The binder, a 120-residue nanobody, covered a surface of a type II toxin-antitoxin system MqsR family toxin from Pseudomonadota where helices lie beside strands and their connecting loop. This surface mixes acidic side chains with nonpolar ones. All structures, and all gains, losses and ties described here, were computed rather than measured.

Target sequence: MPVKRTPHHDLKAIQAKFADVDTLEITSKAARDAQKIGYSLEDIVDVVQALEPGDFIKSETAHNPPNHRLWHDTYNIPCDGLWLYLKFAGETLIDVVLTSFKEV

Starting binder sequence: EVQLVESGGGLVQPGGSLRLSCAASGFDFPMYWMHWVRQAPGKGLEWIGRISYRGSTYYAPSLKSLVTISRDNSKNTLYLQMNSLRAEDTATYYCVRRGVGPSYAGMGHWGQGTTVTVSS

Predicted complex (target, then binder):
């Protein structure tokens, strides 16, 4: 399974796409997980805008089911005393979604 | 034992500039996002902006041309630079380590504030 040490989805492009609550694409599960640790949709957007290349962990294709076109980009960022785990999943920037927002 | 101590307030003339400082202790400051908030006499709280652990900033739209937030993680110090000050900038200024919910991140921590008076 392909794994990369660089983001598949360009971070600046992700940040431009998800620049506010109205344009944020996020799964219901990620939003609920964020709410459980006190992060509103506005807070989620703010965290996405604060990501830097150094927060990147890995990029890998989907495993279940396997899909070599579907890339998961994982980031960890410290915020408010937590280490936050963010994952963006999609085949292209057009369909990329924030699928994880939780404590590591 | 979280402590936030603001300083650098005082009397300044309109059009002047001022840099406020916030000394932090009792927590791992480099790993926290920090905020500045102000309260003018007789008014509600006004959020100014925040800075991430790495220094990424975001400001209230009405203030973003007038303020700059910075931090020095080696000194556990947060800064607010204010320029082109006007009488309406007269306020008590607070640095804030925001809690993000009562269930996990704990409650917000505020300094006692430093007062800025903009007057001729």
């Amino acid at each position: 399974m392909p794994v990369k040490r660089t983001p598949h989805h360009d971070l600046k492009a992700i940040q431009a796409k998800f620049a506010d609550v109205d344009t944020l694409e996020i799964t219901s599960k990620a939003a609920r997980d964020a709410q459980k640790i006190g992060y509103s949709l506005e807070d989620i957007v703010d965290v996405v805008q604060a990501l830097e290349p150094g927060d990147f962990i890995k990029s890998e294709t989907a495993h279940n089911p396997p899909n070599h076109r579907l890339w998961h980009d994982t980031y960890n960022i410290p915020c408010d005393g937590l280490w936050l785990y963010l994952k963006f999943a999609g085949e292209t920037l057009i369909d990329v979604v924030l699928t994880s927002f939780k404590e590591v | 034992e979280v402590q936030l101590v603001e300083s650098g307030g005082g009397l300044v003339q309109p059009g002047g500039s001022l840099r406020l400082s916030c000394a932090a202790s009792g927590f791992d400051f480099p790993m926290y996002w920090m905020h500045w908030v102000r309260q003018a006499p007789g008014k509600g709280l006004e959020w100014i902006g925040r800075i991430s652990y790495r220094g990424s900033t975001y400001y209230a739209p009405s203030l973003k041309s007038l303020v700059t937030i910075s931090r020095d993680n080696s000194k556990n110090t947060l800064y607010l630079q204010m320029n082109s000050l006007r009488a309406e900038d007269t306020a008590t200024y607070y640095c804030v380590r925001r809690g993000v919910g009562p269930s996990y991140a704990g409650m917000g921590h505020w300094g006692q504030g430093t007062t800025v008076t903009v007057s001729s």

Residues are numbered sequentially along each chain, not by an antibody scheme. Every mutation was in the binder, and each candidate was built from and compared with the running best, initially the starting design.

## Candidate 1: R50I, Y104S

Arg50 in CDR2 formed a salt bridge with target Asp46, while Tyr104 in CDR3 had no stable contact. The R50I/Y104S variant was predicted to bind more weakly than the running best and was discarded. No reliable pose emerged, but isoleucine cannot pair with a carboxylate, making the lost charge a plausible cause.

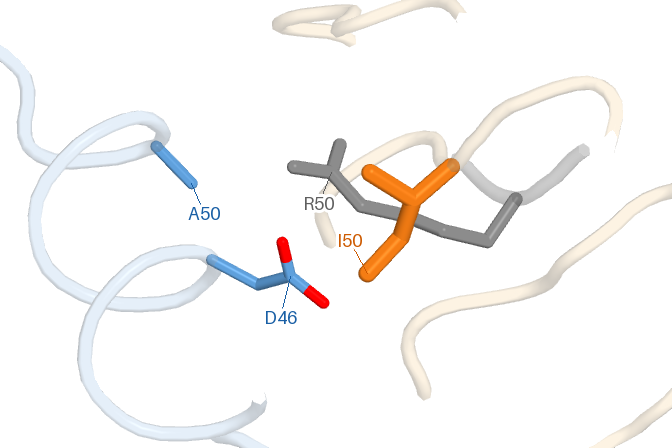
R50I is shown with the old side chain in gray, the new one in orange, and target Asp46 and Ala50 in blue. These views use one predicted model apiece and draw its polar contacts as dashes; the discussion ignores those that don't recur across predictions.

## Candidate 2: Y32H, Y53D, S56D

Tyr32 in CDR1 rested against target Asp80 and Gly81. In CDR2, Tyr53 hydrogen-bonded to target Asp55 and lay against Ile77 and Pro78, while Ser56 touched target Ala50. Modelling placed the triple mutant below the running best. Its contacts were uncertain, although the acidic surface may have repelled the added aspartates.

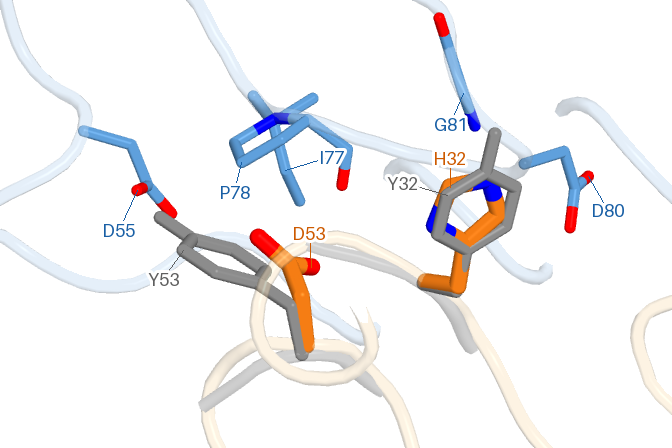
Y53D and Y32H are overlaid on the earlier pose, near target Asp55, Pro78 and Asp80.

## Candidate 3: R98T, G101L

In CDR3, Arg98 formed a salt bridge with target Asp43, and Gly101 grazed target Gly38. Together, R98T and G101L were predicted to disfavor binding. The variant could not be placed confidently; either the missing charge or added bulk in the loop could have been responsible.

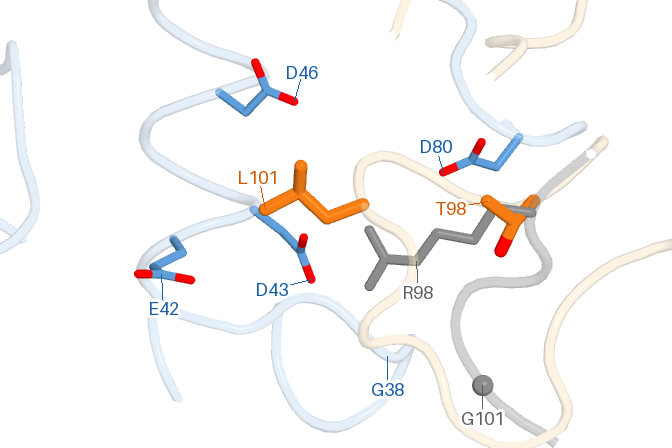
G101L and R98T are overlaid on the earlier pose, near target Gly38, Asp43 and Asp80.

## Candidate 4: R50Y, Y53K

Arg50 paired with target Asp46, and Tyr53 met target Asp55, Ile77 and Pro78. The R50Y/Y53K variant was expected to bind worse. Its pose was unresolved, but a lysine elsewhere in CDR2 apparently did not make up for removing the arginine and the ring at position 53.

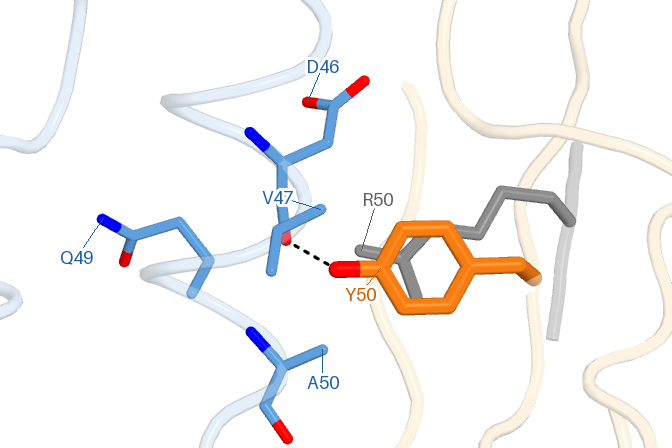
R50Y is shown beside target Asp46, Val47, Gln49 and Ala50.

## Candidate 5: W33Y, R54Y

Trp33 in CDR1 lay against target Asp46, Val47, Ala50 and Cys79 and hydrogen-bonded to the Pro78 backbone. Arg54 in CDR2 touched target Glu52 and Gly54, bonding to the latter's backbone and forming a salt bridge with Asp55. W33Y with R54Y was computed to be an affinity-reducing change. No dependable pose resulted. Tyrosine may have filled the tryptophan's space poorly, though the mutations were not separated.

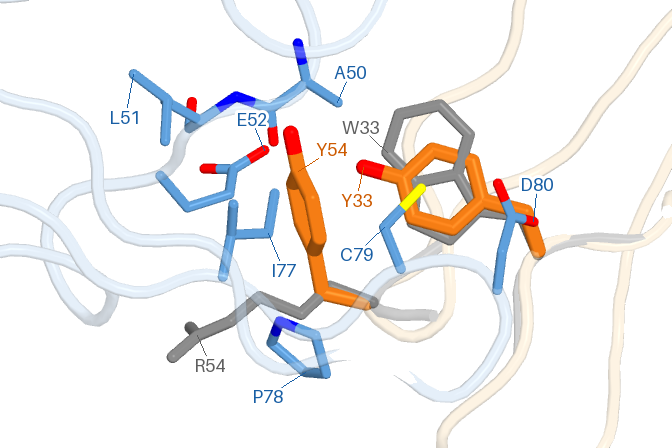
W33Y and R54Y are overlaid on the earlier pose, near target Ala50, Glu52 and Pro78.

## Candidate 6: Y32L

Y32L replaced the ring lying against target Asp80 and Gly81. The prediction classed it as affinity-lowering. The new contacts could not be assigned, but this lone mutation suggested that a flat ring suited the target loop better than a branched aliphatic group.

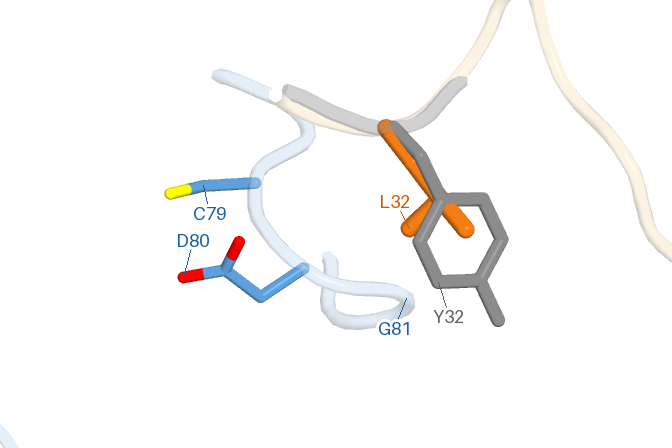
Y32L is overlaid on the earlier pose, near target Cys79, Asp80 and Gly81.

## Candidate 7: Y32Q, R98K

Tyr32 covered target Asp80 and Gly81, and Arg98 paired with target Asp43. Weaker binding than the running best was predicted for Y32Q/R98K, with no trustworthy pose. Lysine kept the charge, so the cost may have come from its shorter reach, the loss of the Tyr32 ring, or both.

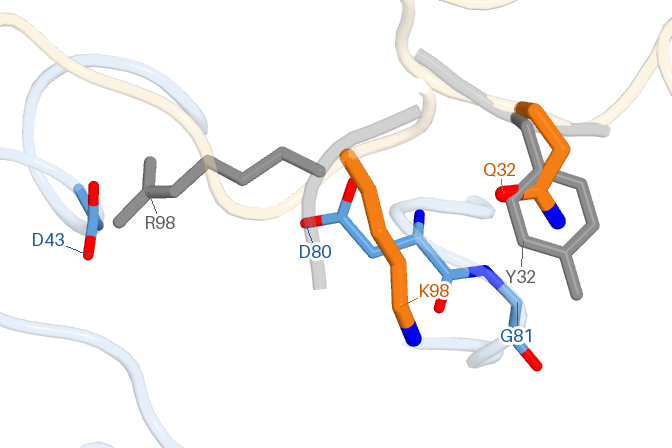
R98K and Y32Q are overlaid on the earlier pose, near target Asp43, Asp80 and Gly81.

## Candidate 8: V100I

Val100 in CDR3 sat against target Asp80. Modelling put V100I level with the running best, and it was not adopted. Isoleucine kept that contact and also reached target Leu82, but the extra nonpolar contact was apparently too modest to matter.

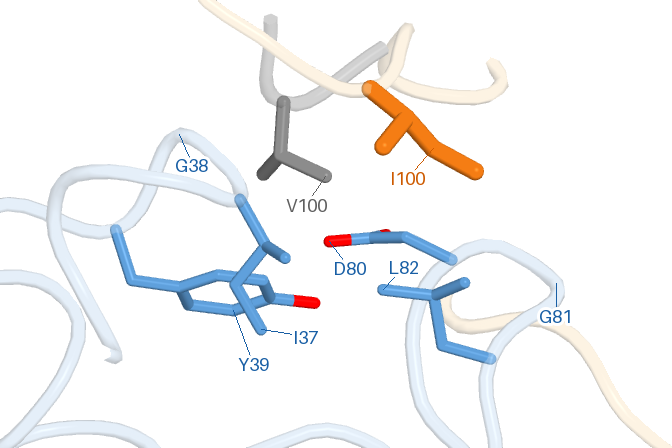
V100I is shown among target Ile37, Tyr39, Asp80 and Leu82.

## Candidate 9: M31F, Y32R, Y53M

Met31 in CDR1 leaned on target Pro78 and Trp83, Tyr32 on target Asp80 and Gly81, and Tyr53 met target Asp55, Ile77 and Pro78. The combined mutations disfavored binding in the prediction. The pose was uncertain, but removing both tyrosines or stiffening the side chain at position 31 may have spoiled the fit.

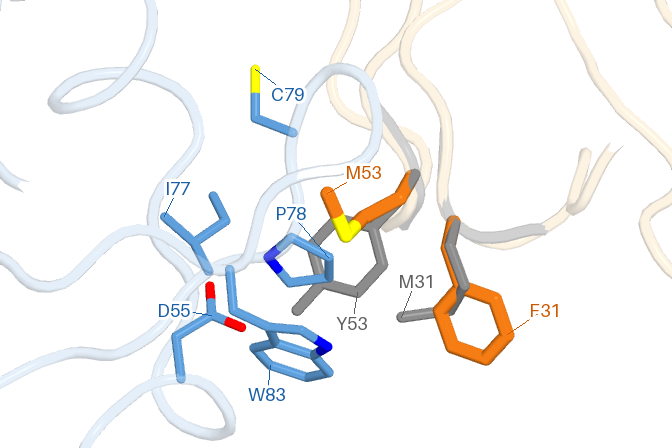
Y53M and M31F are overlaid on the earlier pose, near target Asp55, Pro78 and Trp83.

## Candidate 10: R54N, S56N

Arg54 engaged target Glu52, Gly54 and Asp55, while Ser56 touched target Ala50. The R54N/S56N variant was expected to bind better and became the running best. Asn54 only brushed target Glu52 and Asp55, whereas Asn56 kept the Ala50 contact and gained a hydrogen bond to target Glu52. The longer amide's new bond may have outweighed the lost salt bridge, since exposed ion pairs often contribute little, but neither mutation was tested alone.

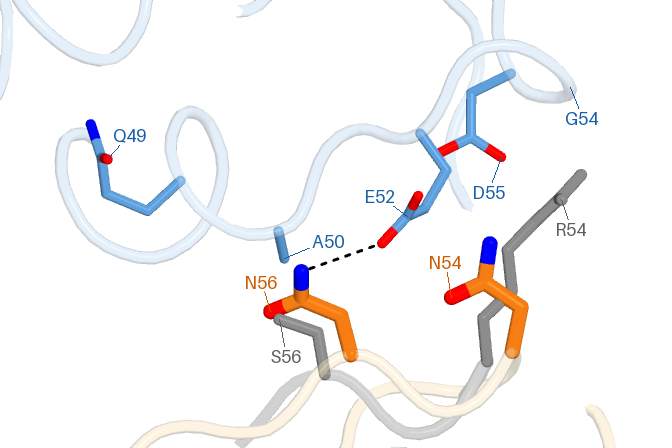
S56N and R54N are shown beside target Ala50, Glu52, Gly54 and Asp55.

## Candidate 11: W33T, R50Y, R98H

Trp33 spanned the target's Asp46 helix and Cys79 strand, now with a backbone hydrogen bond to target Asp80 as well. Arg50 and Arg98 paired with target Asp46 and Asp43, respectively. Replacing all three was computed to reduce affinity greatly. No reliable pose remained, plausibly because the large ring and the salt bridges were removed together.

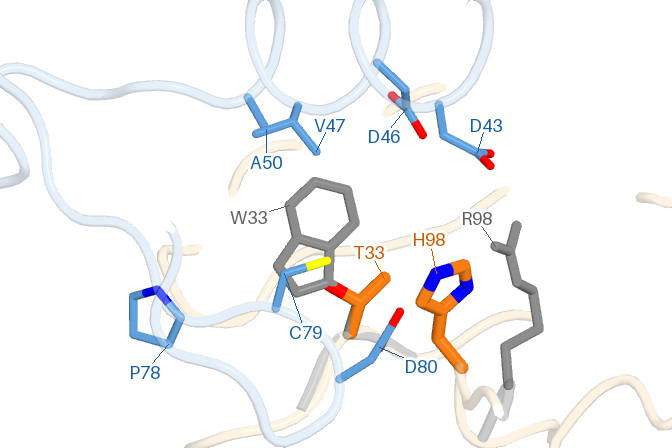
W33T and R98H are overlaid on the earlier pose, near target Asp43, Asp46 and Cys79.

## Candidate 12: M31L, R50Y, G101L

Met31 touched target Pro78 and Trp83, Arg50 paired with target Asp46, and Gly101 skimmed target Ile37 and Gly38. The variant was predicted to be strongly affinity-lowering, and its contacts were unresolved. Loss of the Asp46 salt bridge was again a possible cause, though either leucine could have contributed.

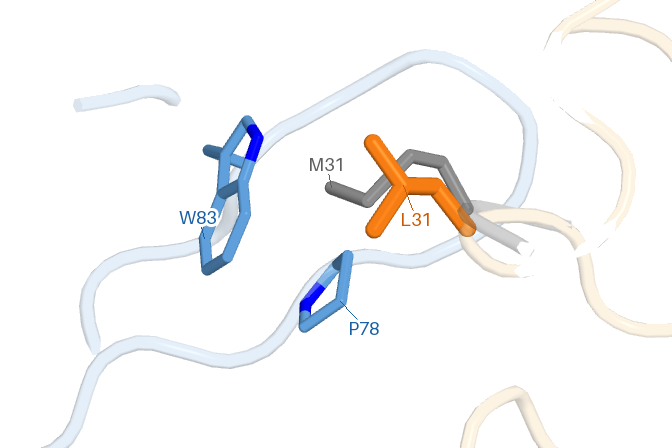
M31L is shown beside target Pro78 and Trp83.

## Candidate 13: W33P

Trp33 contacted target Asp46, Val47, Ala50 and Cys79, with hydrogen bonds to Pro78 and Asp80. The W33P variant was predicted to bind far more weakly than the running best. It could not be placed reliably. Proline lacks both the indole and a backbone NH, so it probably sacrificed packing and hydrogen bonding alike.

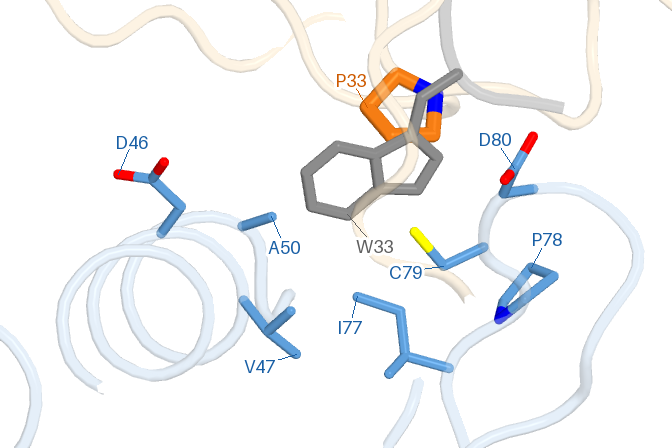
W33P is shown among target Asp46, Val47, Ala50, Pro78 and Cys79.

## Candidate 14: W33N

W33N put a small amide where the indole had bridged the target's helix and strand. Modelling placed it far below the running best, without a dependable pose. Because asparagine retains the backbone NH, the result pointed to the indole itself as important in this binding arrangement.

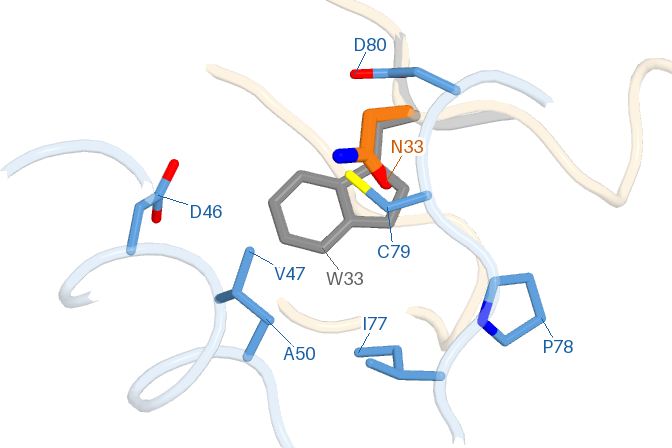
W33N is overlaid on the earlier pose, near target Val47, Ala50, Pro78 and Cys79.

## Candidate 15: Y32K, W33N, R50F

Tyr32 lay on target Asp80 and Gly81, Trp33 between the target's helix and strand, and Arg50 against target Asp46. Together the mutations had a neutral predicted influence on binding and were not kept. The binder adopted a different pose: Lys32 grazed target Glu52, Phe50 rested on target Ala50, and Asn33 hydrogen-bonded to the target's Ala50 backbone and, through its own backbone, to Glu52. The tie therefore probably reflected another way of docking, and did not show that Trp33 was dispensable in the original one.

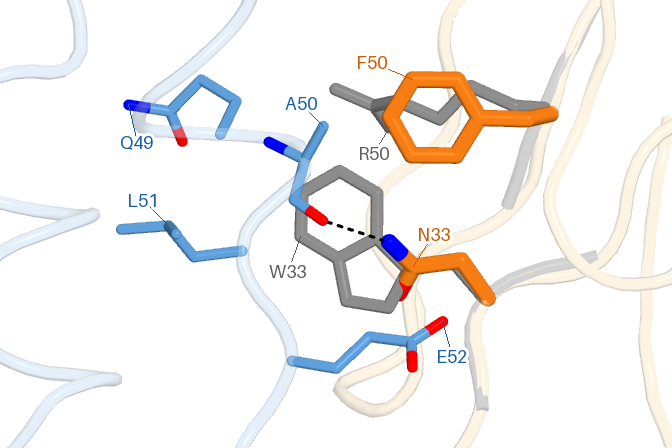
W33N and R50F are shown near target Ala50 and Glu52, with the old binder overlaid on the new pose.

## Candidate 16: V100I, P102G, G108D

In CDR3 of the running best, Val100 touched target Tyr39 and Asp80, Pro102 brushed target Lys36, and Gly108 had no stable contact. The variant was expected to bind better, and all three mutations were carried forward. Ile100 lay against target Ile37, Tyr39 and Leu82, while Gly102 and Asp108 made no lasting contact. Since V100I alone had earlier been neutral, a more flexible loop may have helped it settle onto this nonpolar patch, but no single mutation could be credited.

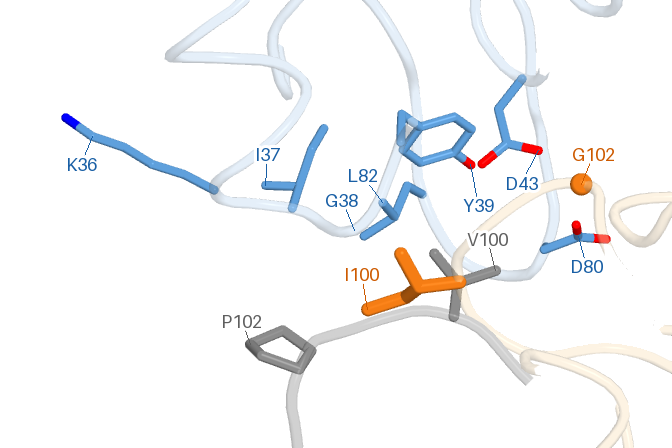
V100I and P102G are shown near target Lys36, Ile37, Tyr39 and Leu82.

## Candidate 17: N56G, G102P

Asn56 touched target Ala50 and hydrogen-bonded to Glu52, whereas Gly102 had no persistent partner. N56G with G102P was computed to be a strongly affinity-reducing change. Gly56 lost those contacts, and the restored Pro102 rested on target Ile37. The missing amide, a stiffer CDR3, or both could account for the drop.

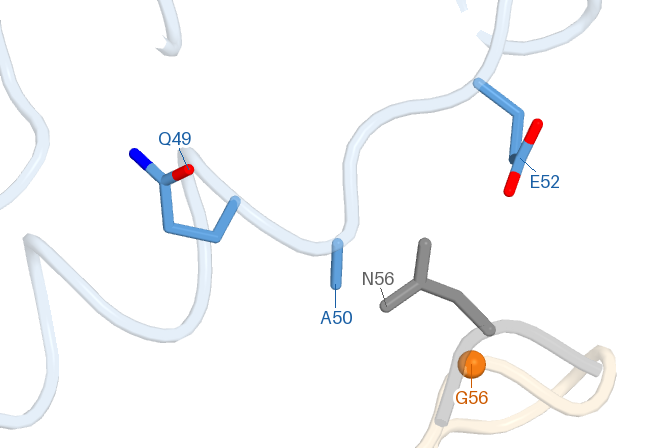
N56G is shown beside target Gln49, Ala50 and Glu52.

## Candidate 18: M31L, N54R, S103R

Met31 lay against target Pro78 and Trp83, Asn54 lightly touched target Glu52 and Asp55, and Ser103 in CDR3 had no stable contact. The prediction classed the variant as strongly affinity-lowering. Leu31 lost target Trp83, Arg54 regained its earlier contacts, and Arg103 only grazed target Gly38 and Asp43. Elsewhere, Tyr53 no longer packed against target Asp55, nor Ile100 against target Tyr39. These packing losses apparently outweighed the restored salt bridge.

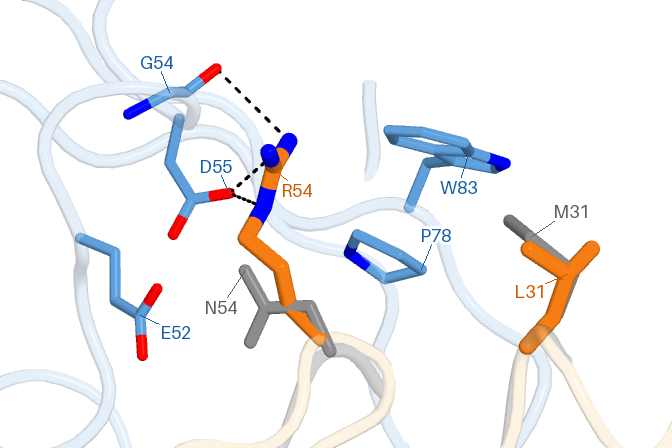
M31L and N54R are shown near target Glu52, Asp55, Pro78 and Trp83.

## Candidate 19: M34F

Met34 in CDR1 had no stable contact with the target. The M34F variant was predicted to bind far more strongly and became the running best. Phe34 made no lasting contact either, but binder Met31 gained backbone-to-backbone hydrogen bonds with target Asp80 and Gly81, and packed against Gly81. Position 34 usually faces the nanobody core, so the larger ring probably acted indirectly, by positioning CDR1 against the target loop.

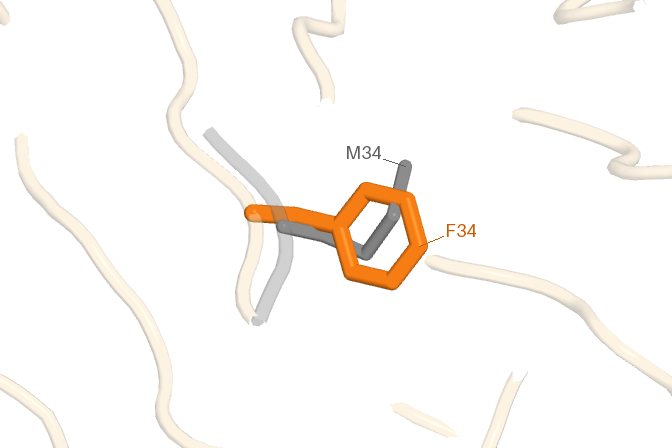
M34F is shown with no target residue close enough to be drawn.

## The overall best design

Candidate 19 was the overall best, with far better predicted binding than the start. It carried M34F, R54N, S56N, V100I, P102G and G108D.

Final binder sequence: EVQLVESGGGLVQPGGSLRLSCAASGFDFPMYWFHWVRQAPGKGLEWIGRISYNGNTYYAPSLKSLVTISRDNSKNTLYLQMNSLRAEDTATYYCVRRGIGGSYAGMDHWGQGTTVTVSS

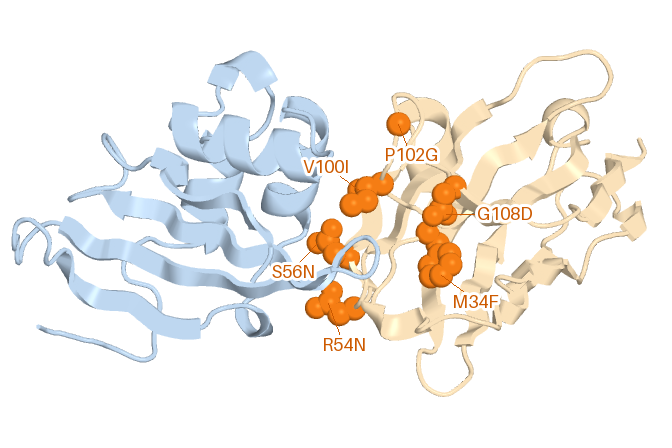
The final complex is shown with the target in pale blue, the binder in pale orange, and side chains that differ from the start as orange spheres.

The predictions favored a binder with aromatic residues at the center of the site. Trp33 bridged the target's helix and strand, Tyr32 covered target Asp80 and Gly81, and Tyr53 combined packing against target Ile77 and Pro78 with a hydrogen bond to Asp55. Beside them, a long, flexible Met31 reached target Trp83 and bonded through its backbone to the target loop, apparently supported by Phe34.

Around this center, the predictions favored arginines placed against particular acids: Arg50 at target Asp46, and Arg98 at target Asp43 and Asp80. The best design also had a small amide at position 54, another at 56 bonding to target Glu52, and a nonpolar Ile100 against target Tyr39 and Leu82, with glycine at 102. These preferences rested mostly on combined mutations and were less certain than those at positions 32, 33 and 34.

For this pose, the predictions argued against shrinking Trp33, replacing Tyr32 or Tyr53, removing Arg50 or Arg98, or putting acids into CDR2. Extra positive charge was not reliably favored despite the acidic surface, where close fit appeared to matter more than net charge.